# Reading a nanobody interface, one mutation at a time

The target is a thioredoxin domain-containing protein from Thermodesulfobacteriota, and the binder is a nanobody.

Target sequence: MFTAIQDMDFRSTVQSLETGVIIFVKKLCPHCKNMLKVLEKFQAIIPGVPVFTVDSEECPNSMDLAGVERVPTVCVVKKGEISAQKNGLMNPREMAAFYEAA

Starting nanobody: EVQLVESGGGLVQPGGSLRLSCAASGSISSFLITAWYRQAPGKGRELVAGITSDGSTNYADSVKGRFTISRDNAKNTLYLQMNSLRPEDTAVYYCAFSKGLVKREEYFDYWGQGTLVTVSS

In silico complex, binder last:
């Protein structure tokens, strides 16, 4: 289970991260559940990368700051900025490659 | 609403230096990411350097150690110090400002008109 970011903490959390992954999700979202399982496997492939969730329905300011309109969307954070983002599903190896290329 | 104007471009010999300035028509304190992009002839626009509102910087690999980005909120100005210039640095340089956290060209809200830098012997 990944740490959930509240809307009021999103900016400061992103800016504090040297590296990390943030996934935007919503309740009752099968693709979101699938992508969360992918991120668990991703952490086994690239250990030491923190993963966070943002509830898109509770966090409209976070959505705006990240330029996210659809879920699931995975954002890669490097040096306090979102360097890459992708909407939809990936398998764990695609996620690892996406992270490495970000 | 905010207008950005670059200056400081010109013709310089390889190994020379230039300092680019990007003056904003209003306060820049609300912009979370401010950056320099460049576009060489026939190429796409690429990020050169960025600086966040909290002072963190990032650089393209091709310019690390030679270029320094800085930001002066009191003067509403973004700078790029360019040292050890190479012919490959020849491009139009643009400043860009974003109120969001995404460091991608598509997400910058405001752009300058560009200033030409030519590095040639």
């Amino acid at each position: 289970m990944f740490t959930a970011i509240q809307d009021m903490d999103f900016r400061s959390t992103v800016q504090s991260l040297e590296t990390g992954v943030i996934i935007f999700v919503k309740k009752l979202c099968p693709h979101c559940k699938n992508m969360l399982k992918v991120l668990e496997k991703f952490q086994a492939i690239i250990p030491g990368v923190p993963v966070f969730t943002v509830d898109s329905e509770e966090c409209p300011n976070s959505m705006d700051l990240a330029g996210v309109e659809r879920v699931p969307t995975v954002c890669v954070v490097k040096k306090g900025e979102i360097s890459a983002q992708k909407n939809g599903l990936m398998n764990p190896r695609e996620m690892a490659a996406f992270y490495e290329a970000a | 609403e905010v207008q950005l104007v670059e200056s400081g471009g010109g013709l310089v010999q390889p190994g020379g230096s230039l300092r680019l300035s990007c003056a904003a028509s209003g306060s820049i304190s609300s912009f979370l990411i401010t950056a320099w992009y460049r576009q060489a002839p026939g190429k796409g626009r690429e990020l050169v350097a960025g600086i966040t509102s909290d002072g963190s910087t990032n650089y393209a690999d091709s310019v690390k150690g030679r270029f320094t980005i800085s930001r002066d909120n009191a003067k509403n100005t973004l700078y790029l110090q360019m040292n050890s210039l190479r012919p490959e640095d020849t491009a139009v340089y643009y400043c860009a400002f974003s109120k969001g956290l995404v460091k991608r060209e598509e997400y910058f809200d405001y752009w300058g008109q560009g200033t030409l830098v030519t590095v040639s012997s």

No laboratory binding data appear here: every structure and every effect described is a computed prediction. Residues are numbered sequentially along each chain.

## Residue 102 and the CDR2 loop

The first mutant carries V102→F, in the binder's CDR3, the longest of its three binding loops. In the parent, the model does not place V102 against the target with any confidence, so there are no reliable contacts to list. Relative to the parent, V102→F is predicted to make the interaction with the target weaker. F102 has no dependable placement either. Phenylalanine is much larger than valine and may be too big for this spot, but no contacts are available to confirm that. The parent stays as it was.

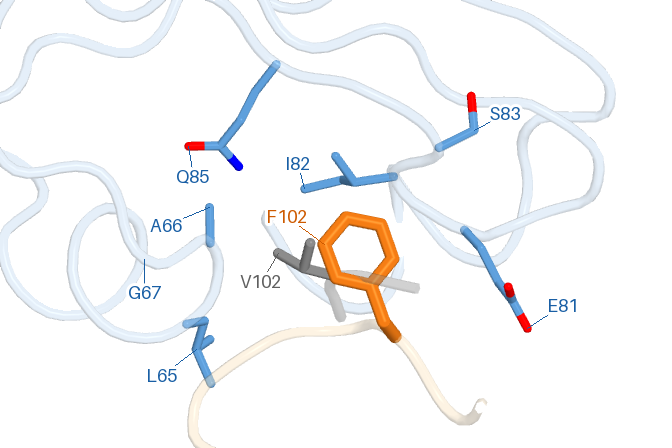
Close-up of V102→F, with the old side chain in gray, the new one in orange and the target's residues, including L65, A66, I82 and Q85, in blue. Each close-up shows one of several predicted models, with close polar atoms joined by dashes; the description keeps to bonds found in a majority of the models.

The next mutant joins D54→H + V102→H. D54 sits in CDR2, and neither it nor V102 has a trustworthy position in the parent. When the pair is introduced, the modelled complex with the target is weaker. Both histidines remain without a reliable position. Histidine is more polar than valine and lacks aspartate's negative charge, but the two changes arrive together, so neither can be singled out. The parent is kept.

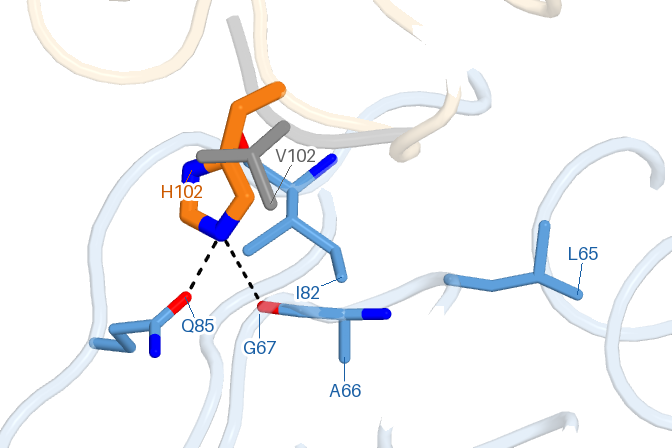
Close-up of V102→H, with the target's L65, A66, G67, I82 and Q85.

N58→F changes another CDR2 residue. N58 is a polar side chain that can hydrogen-bond, though the parent's model shows no firm contact for it. The N58→F variant shows poorer predicted binding. F58 gains no identifiable contact. Phenylalanine's side chain cannot hydrogen-bond, which may be part of the cost. The mutation is not carried forward.

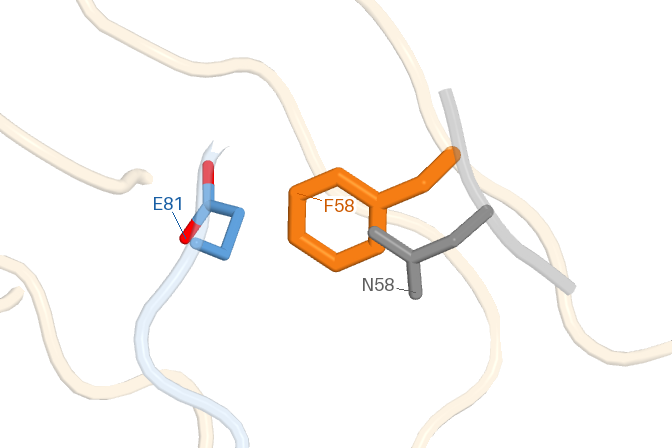
Close-up of N58→F, with the target's E81.

## The two ends of CDR3, and T57

Y107→F lies near the far end of CDR3. Y107 has no confidently modelled contact in the parent, and the mutation removes only its hydroxyl group, leaving the aromatic ring. Mutant: Y107→F; predicted classification: affinity-enhancing. F107 now comes lightly against the target's G67 and Q85. Losing a polar group may make the ring easier to bury, although contacts this slight do not fully explain the gain. Y107→F is carried forward in the new parent.

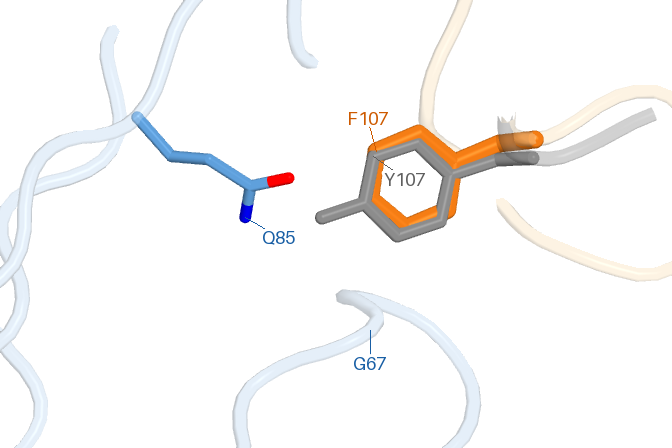
Close-up of Y107→F, with the target's G67 and Q85.

G100→Y is at the other end of CDR3. In the parent, G100 only grazes the target's L65, which is no surprise for a residue without a side chain. The predicted effect of G100→Y on binding, judged against the parent, is a large reduction. The model no longer gives residue 100 a reliable place at the interface. A bulky aromatic ring may not be accommodated here, but the lost placement does not show what goes wrong. The parent keeps its glycine.

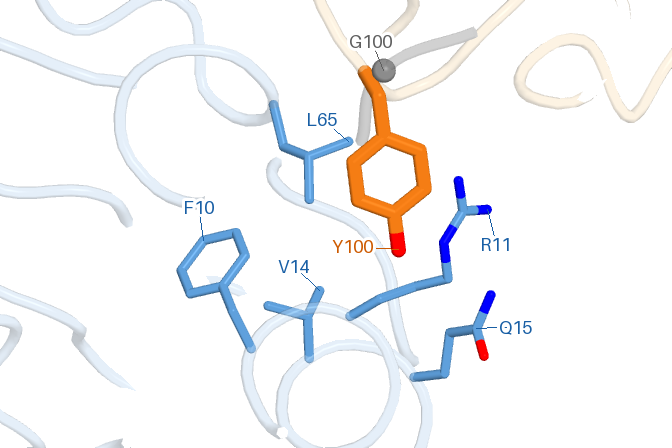
Close-up of G100→Y, with the target's F10, R11, V14, Q15 and L65.

T57→H returns to CDR2. T57 makes a marginal contact with the target's K79, which lies in a loop. When you put T57→H into the binder, predicted affinity for the target holds. H57 has no lasting contact with the target. The contact given up was slight, which fits the absence of a clear effect. The parent is unchanged.

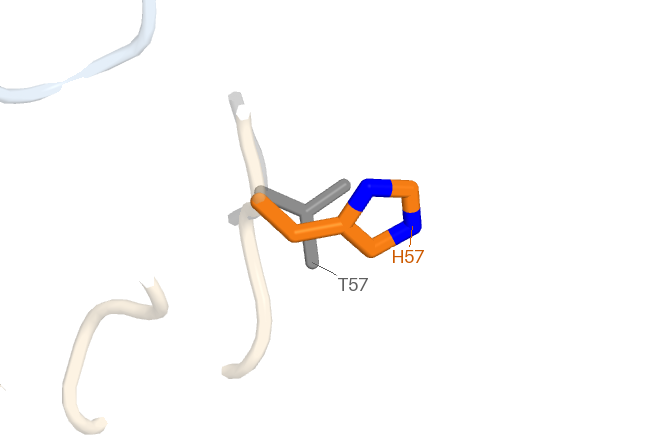
Close-up of T57→H, where no target residue is close enough to be drawn.

## Positions 99 and 100

This mutant combines K99→R + G100→R. In the parent, K99 and G100 both touch the target's L65 only lightly. Relative to the parent, the pair is predicted to make the interaction with the target stronger. R99 behaves much as K99 did. R100 does far more: its side chain forms a salt bridge with the target's D64, hydrogen-bonds to that residue's backbone, and packs against L65 and G67. Nearby, the binder's L101 also gains packing against the target's R11. The attraction between a positive arginine and a negative aspartate is a likely source of the gain, though this mutant alone does not separate the two mutations. Both are carried forward.

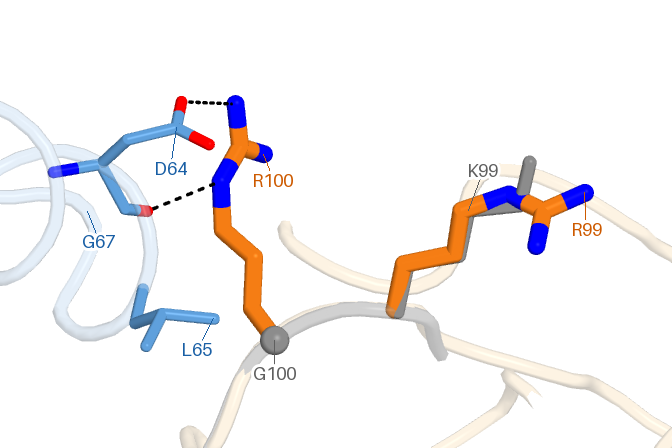
Close-up of K99→R + G100→R, with the target's D64, L65 and G67.

R99→Q tests one of those positions by itself. R99 has only its light contact with the target's L65. When R99→Q is introduced, the predicted complex with the target is no different. Q99 makes the same light contact. A positive charge therefore seems unnecessary at 99, which points towards R100 as the more important half of the previous pair. The parent retains R99.

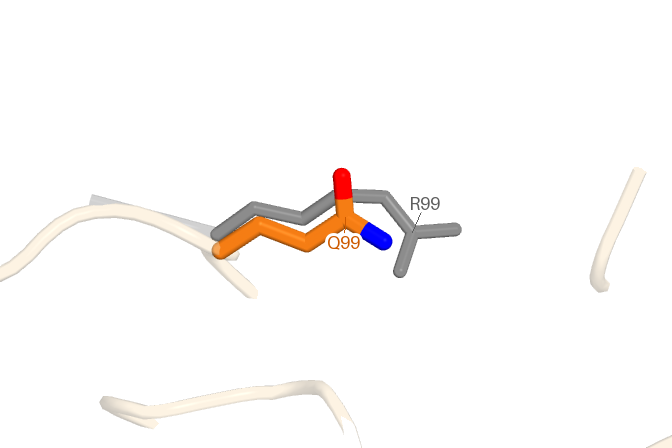
Close-up of R99→Q, where no target residue is close enough to be drawn.

## CDR1 and the CDR3 loop

L32→Y + V102→Q reaches into CDR1 for the first time. L32 packs against the target's R11. V102, now confidently placed, packs against the target's A66, I82 and Q85. The L32→Y + V102→Q variant shows much poorer predicted binding. Neither new residue has a dependable position. Glutamine is a more polar replacement for a valine that rests partly on nonpolar residues, which may hurt, but the share due to L32→Y is unknown. The parent stays.

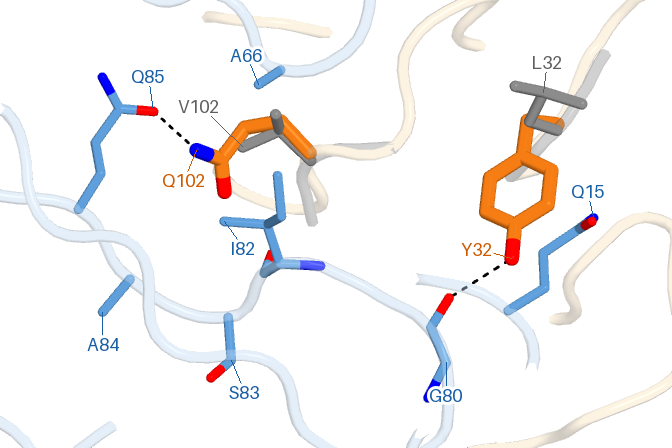
Close-up of L32→Y + V102→Q, with target residues including Q15, A66, I82 and Q85.

R100→D replaces a positive side chain with a negative one. R100 holds the salt bridge and the backbone hydrogen bond to the target's D64, along with packing on L65 and G67. Mutant: R100→D; predicted classification: strongly affinity-reducing. D100 has no reliable contacts. Two negative charges repel, so an aspartate facing the target's D64 is a plausible cause. R100 is kept.

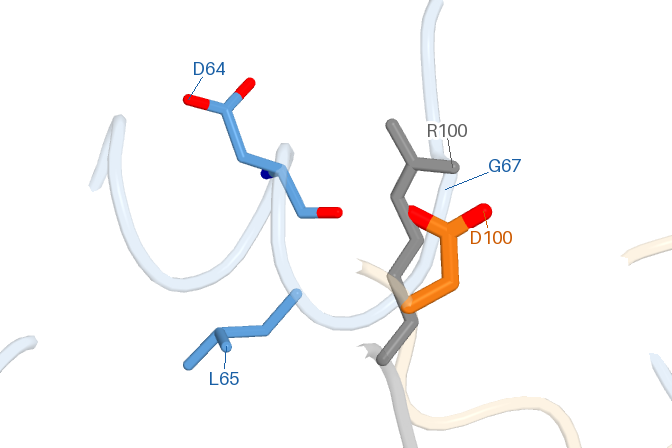
Close-up of R100→D, with the target's D64, L65 and G67.

R100→G + K103→P removes the same arginine and also alters K103, further along CDR3. Besides R100's contacts with D64, L65 and G67, the parent has K103 packing on the target's E81 and pairing backbone to backbone with I82 through a hydrogen bond. The predicted effect of the pair on binding, judged against the parent, is a reduction. G100 keeps only a faint touch on L65. P103 still packs on E81 but loses the backbone hydrogen bond, while L101 gives up R11 and packs on I82. Loss of the charge pairing with D64 and of the backbone bond could both contribute, and this mutant cannot divide the blame. Neither mutation is kept.

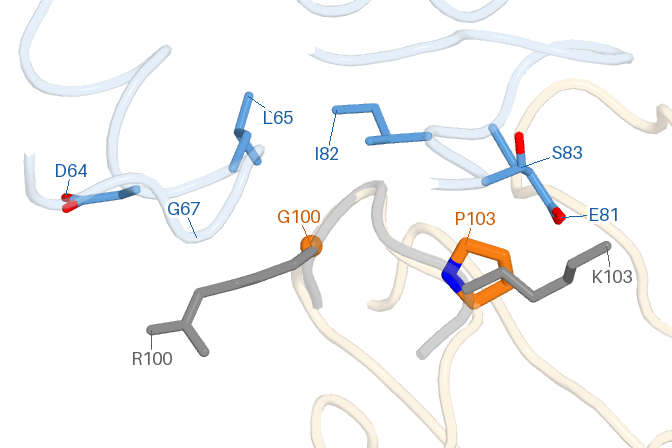
Close-up of R100→G + K103→P, with target residues including D64, L65, E81 and I82.

T52→N + V102→A pairs a CDR2 position with a CDR3 one. T52 packs on the target's E81, and V102 on A66, I82 and Q85. When you put both into the binder, predicted affinity for the target falls sharply. Neither N52 nor A102 is confidently placed. Alanine is smaller than valine and offers less surface for packing, which may matter, but the contribution of T52→N is not isolated. The parent remains.

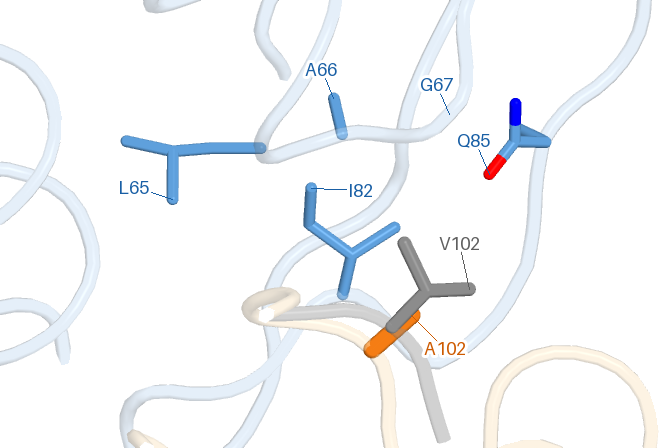
Close-up of V102→A, with the target's L65, A66, G67, I82 and Q85.

L101→D changes the residue with the most contacts. L101 packs on the target's F10, R11, V14, Q15 and L65, and its backbone hydrogen-bonds with the backbones of L65 and I82. Relative to the parent, L101→D is predicted to make the interaction with the target much weaker. D101 has no trustworthy contacts. Burying a charged side chain among residues such as F10, V14 and L65 is unfavorable, a likely reason for the fall. L101 stays.

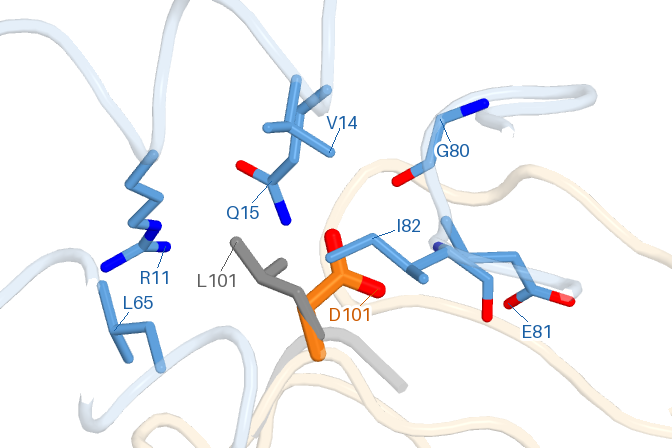
Close-up of L101→D, laid onto the parent's pose, with target residues including R11, V14, Q15, L65 and I82.

## CDR2 and the center of CDR3

S53→N exchanges one polar CDR2 side chain for another. S53 hydrogen-bonds to the target's Q15. When S53→N is introduced, the predicted complex with the target is no different. N53 keeps the bond to Q15. Elsewhere, the binder's S56 gains a hydrogen bond to the backbone of the target's K79, while L101 loses its packing on L65. Both residues can hydrogen-bond, which fits the neutral result. The parent keeps S53.

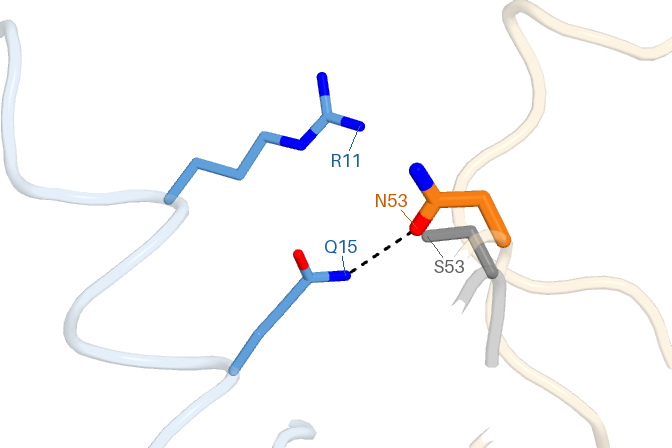
Close-up of S53→N, with the target's R11 and Q15.

I33→P + R100→T couples CDR1 with the start of CDR3. I33 packs on the target's E81, and R100 makes its familiar contacts with D64, L65 and G67. The I33→P + R100→T variant shows much poorer predicted binding. Neither replacement has a reliable position. Threonine cannot form a salt bridge with D64, a probable part of the loss, but the effect of I33→P is not separated from it. Both original residues remain.

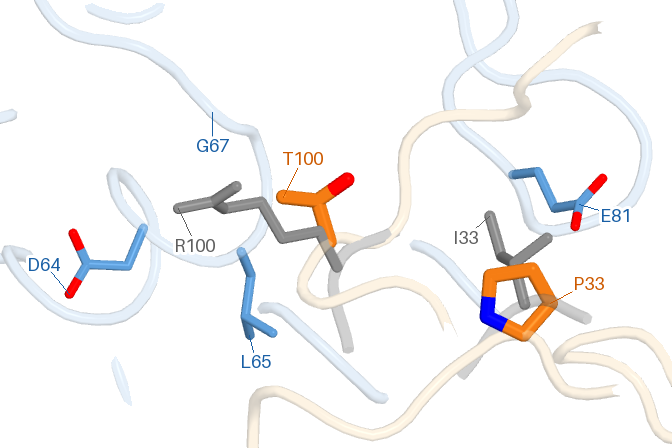
Close-up of I33→P + R100→T, with the target's D64, L65, G67 and E81.

D54→S revisits CDR2, this time with a single mutation there. D54 packs on the target's Q15. Mutant: D54→S; predicted classification: affinity-enhancing. S54 touches Q15 more lightly than D54 did, and S56 gains a hydrogen bond to the backbone of the target's K79. That same bond appears with S53→N, where predicted binding does not change, so the contacts do not clearly explain the improvement. D54→S is carried forward in the new parent.

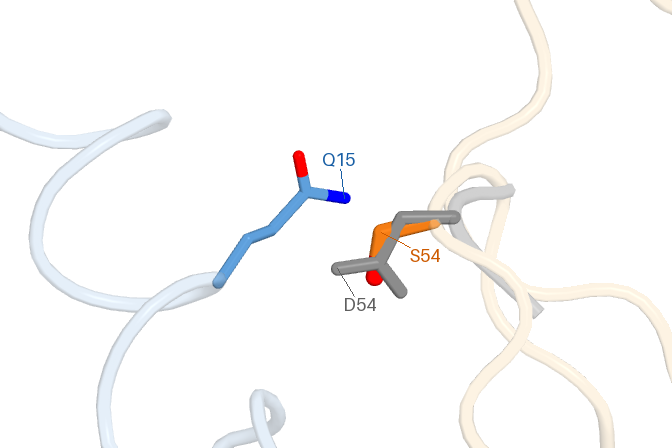
Close-up of D54→S, with the target's Q15.

L101→T offers a gentler test of position 101 than aspartate did. L101 still has its broad packing on the target's F10, R11, V14, Q15 and L65, plus the backbone hydrogen bonds with L65 and I82. The predicted effect of L101→T on binding, judged against the parent, is a large reduction. T101 keeps both backbone bonds and adds one from its side chain to the backbone of L65, yet its packing shrinks to V14 alone. S54 now packs on Q15, and R100 on G67. The smaller, more polar threonine probably cannot replace leucine's nonpolar packing, even with an extra hydrogen bond. The parent keeps L101.

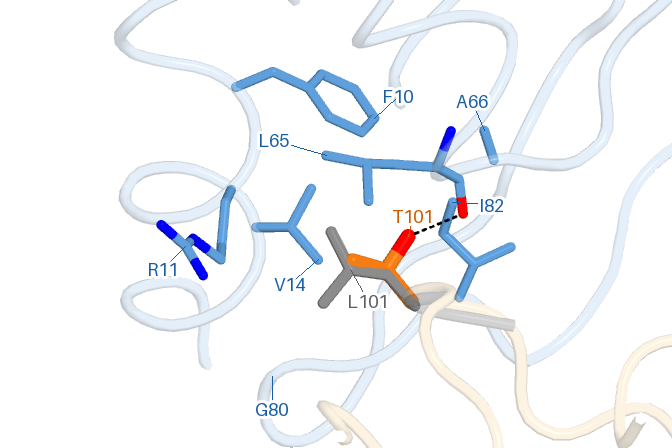
Close-up of L101→T, with target residues including F10, R11, V14, L65 and I82.

The overall best is therefore the parent carrying Y107→F, K99→R, G100→R and D54→S. Its predicted binding is far better than that of the starting nanobody, and its interface is modelled with confidence.

Final nanobody: EVQLVESGGGLVQPGGSLRLSCAASGSISSFLITAWYRQAPGKGRELVAGITSSGSTNYADSVKGRFTISRDNAKNTLYLQMNSLRPEDTAVYYCAFSRRLVKREEFFDYWGQGTLVTVSS

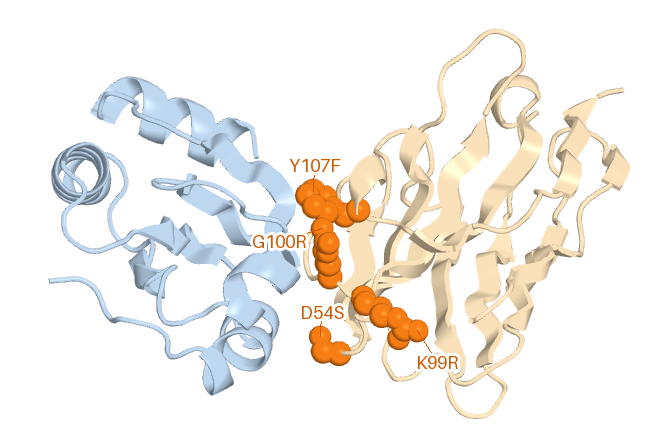
The whole final complex, with the target in pale blue, the binder in pale orange and the side chains that differ from the start as orange spheres.

## What this target wants from a binder

The predictions favor a CDR3 that does most of the work. At its center, position 101 wants a nonpolar side chain of leucine's size to fill the space around the target's F10, V14 and L65. Aspartate and threonine both fare far worse, and threonine shows that keeping the backbone hydrogen bonds is not enough.

Next to it, position 102 favors valine, against the target's A66, I82 and Q85. Phenylalanine alone is worse; histidine, glutamine and alanine also fail, though each arrives with a second mutation.

Position 100 favors a positive charge to meet the target's D64. Aspartate and tyrosine are poor choices there; glycine and threonine also lose the salt bridge, but were tried in its place only alongside other changes. Position 99 is more tolerant. At 103, lysine can pair with the target's E81 while its backbone bonds to I82; proline is a doubtful choice, tested only in a pair. At 107, phenylalanine is favored over tyrosine, beside G67.

CDR1 and CDR2 play supporting roles. L32 packs on the target's R11, and I33 and T52 on E81, but their replacements were never tested alone. A small polar residue suits position 53, where serine and asparagine both reach Q15. Asparagine is preferred to phenylalanine at 58, where it hydrogen-bonds to E81 in the final model. Serine is favored over aspartate at 54, for reasons the contacts leave open.

Above all, the predictions advise against putting polar or charged side chains at 101, or a negative charge opposite D64.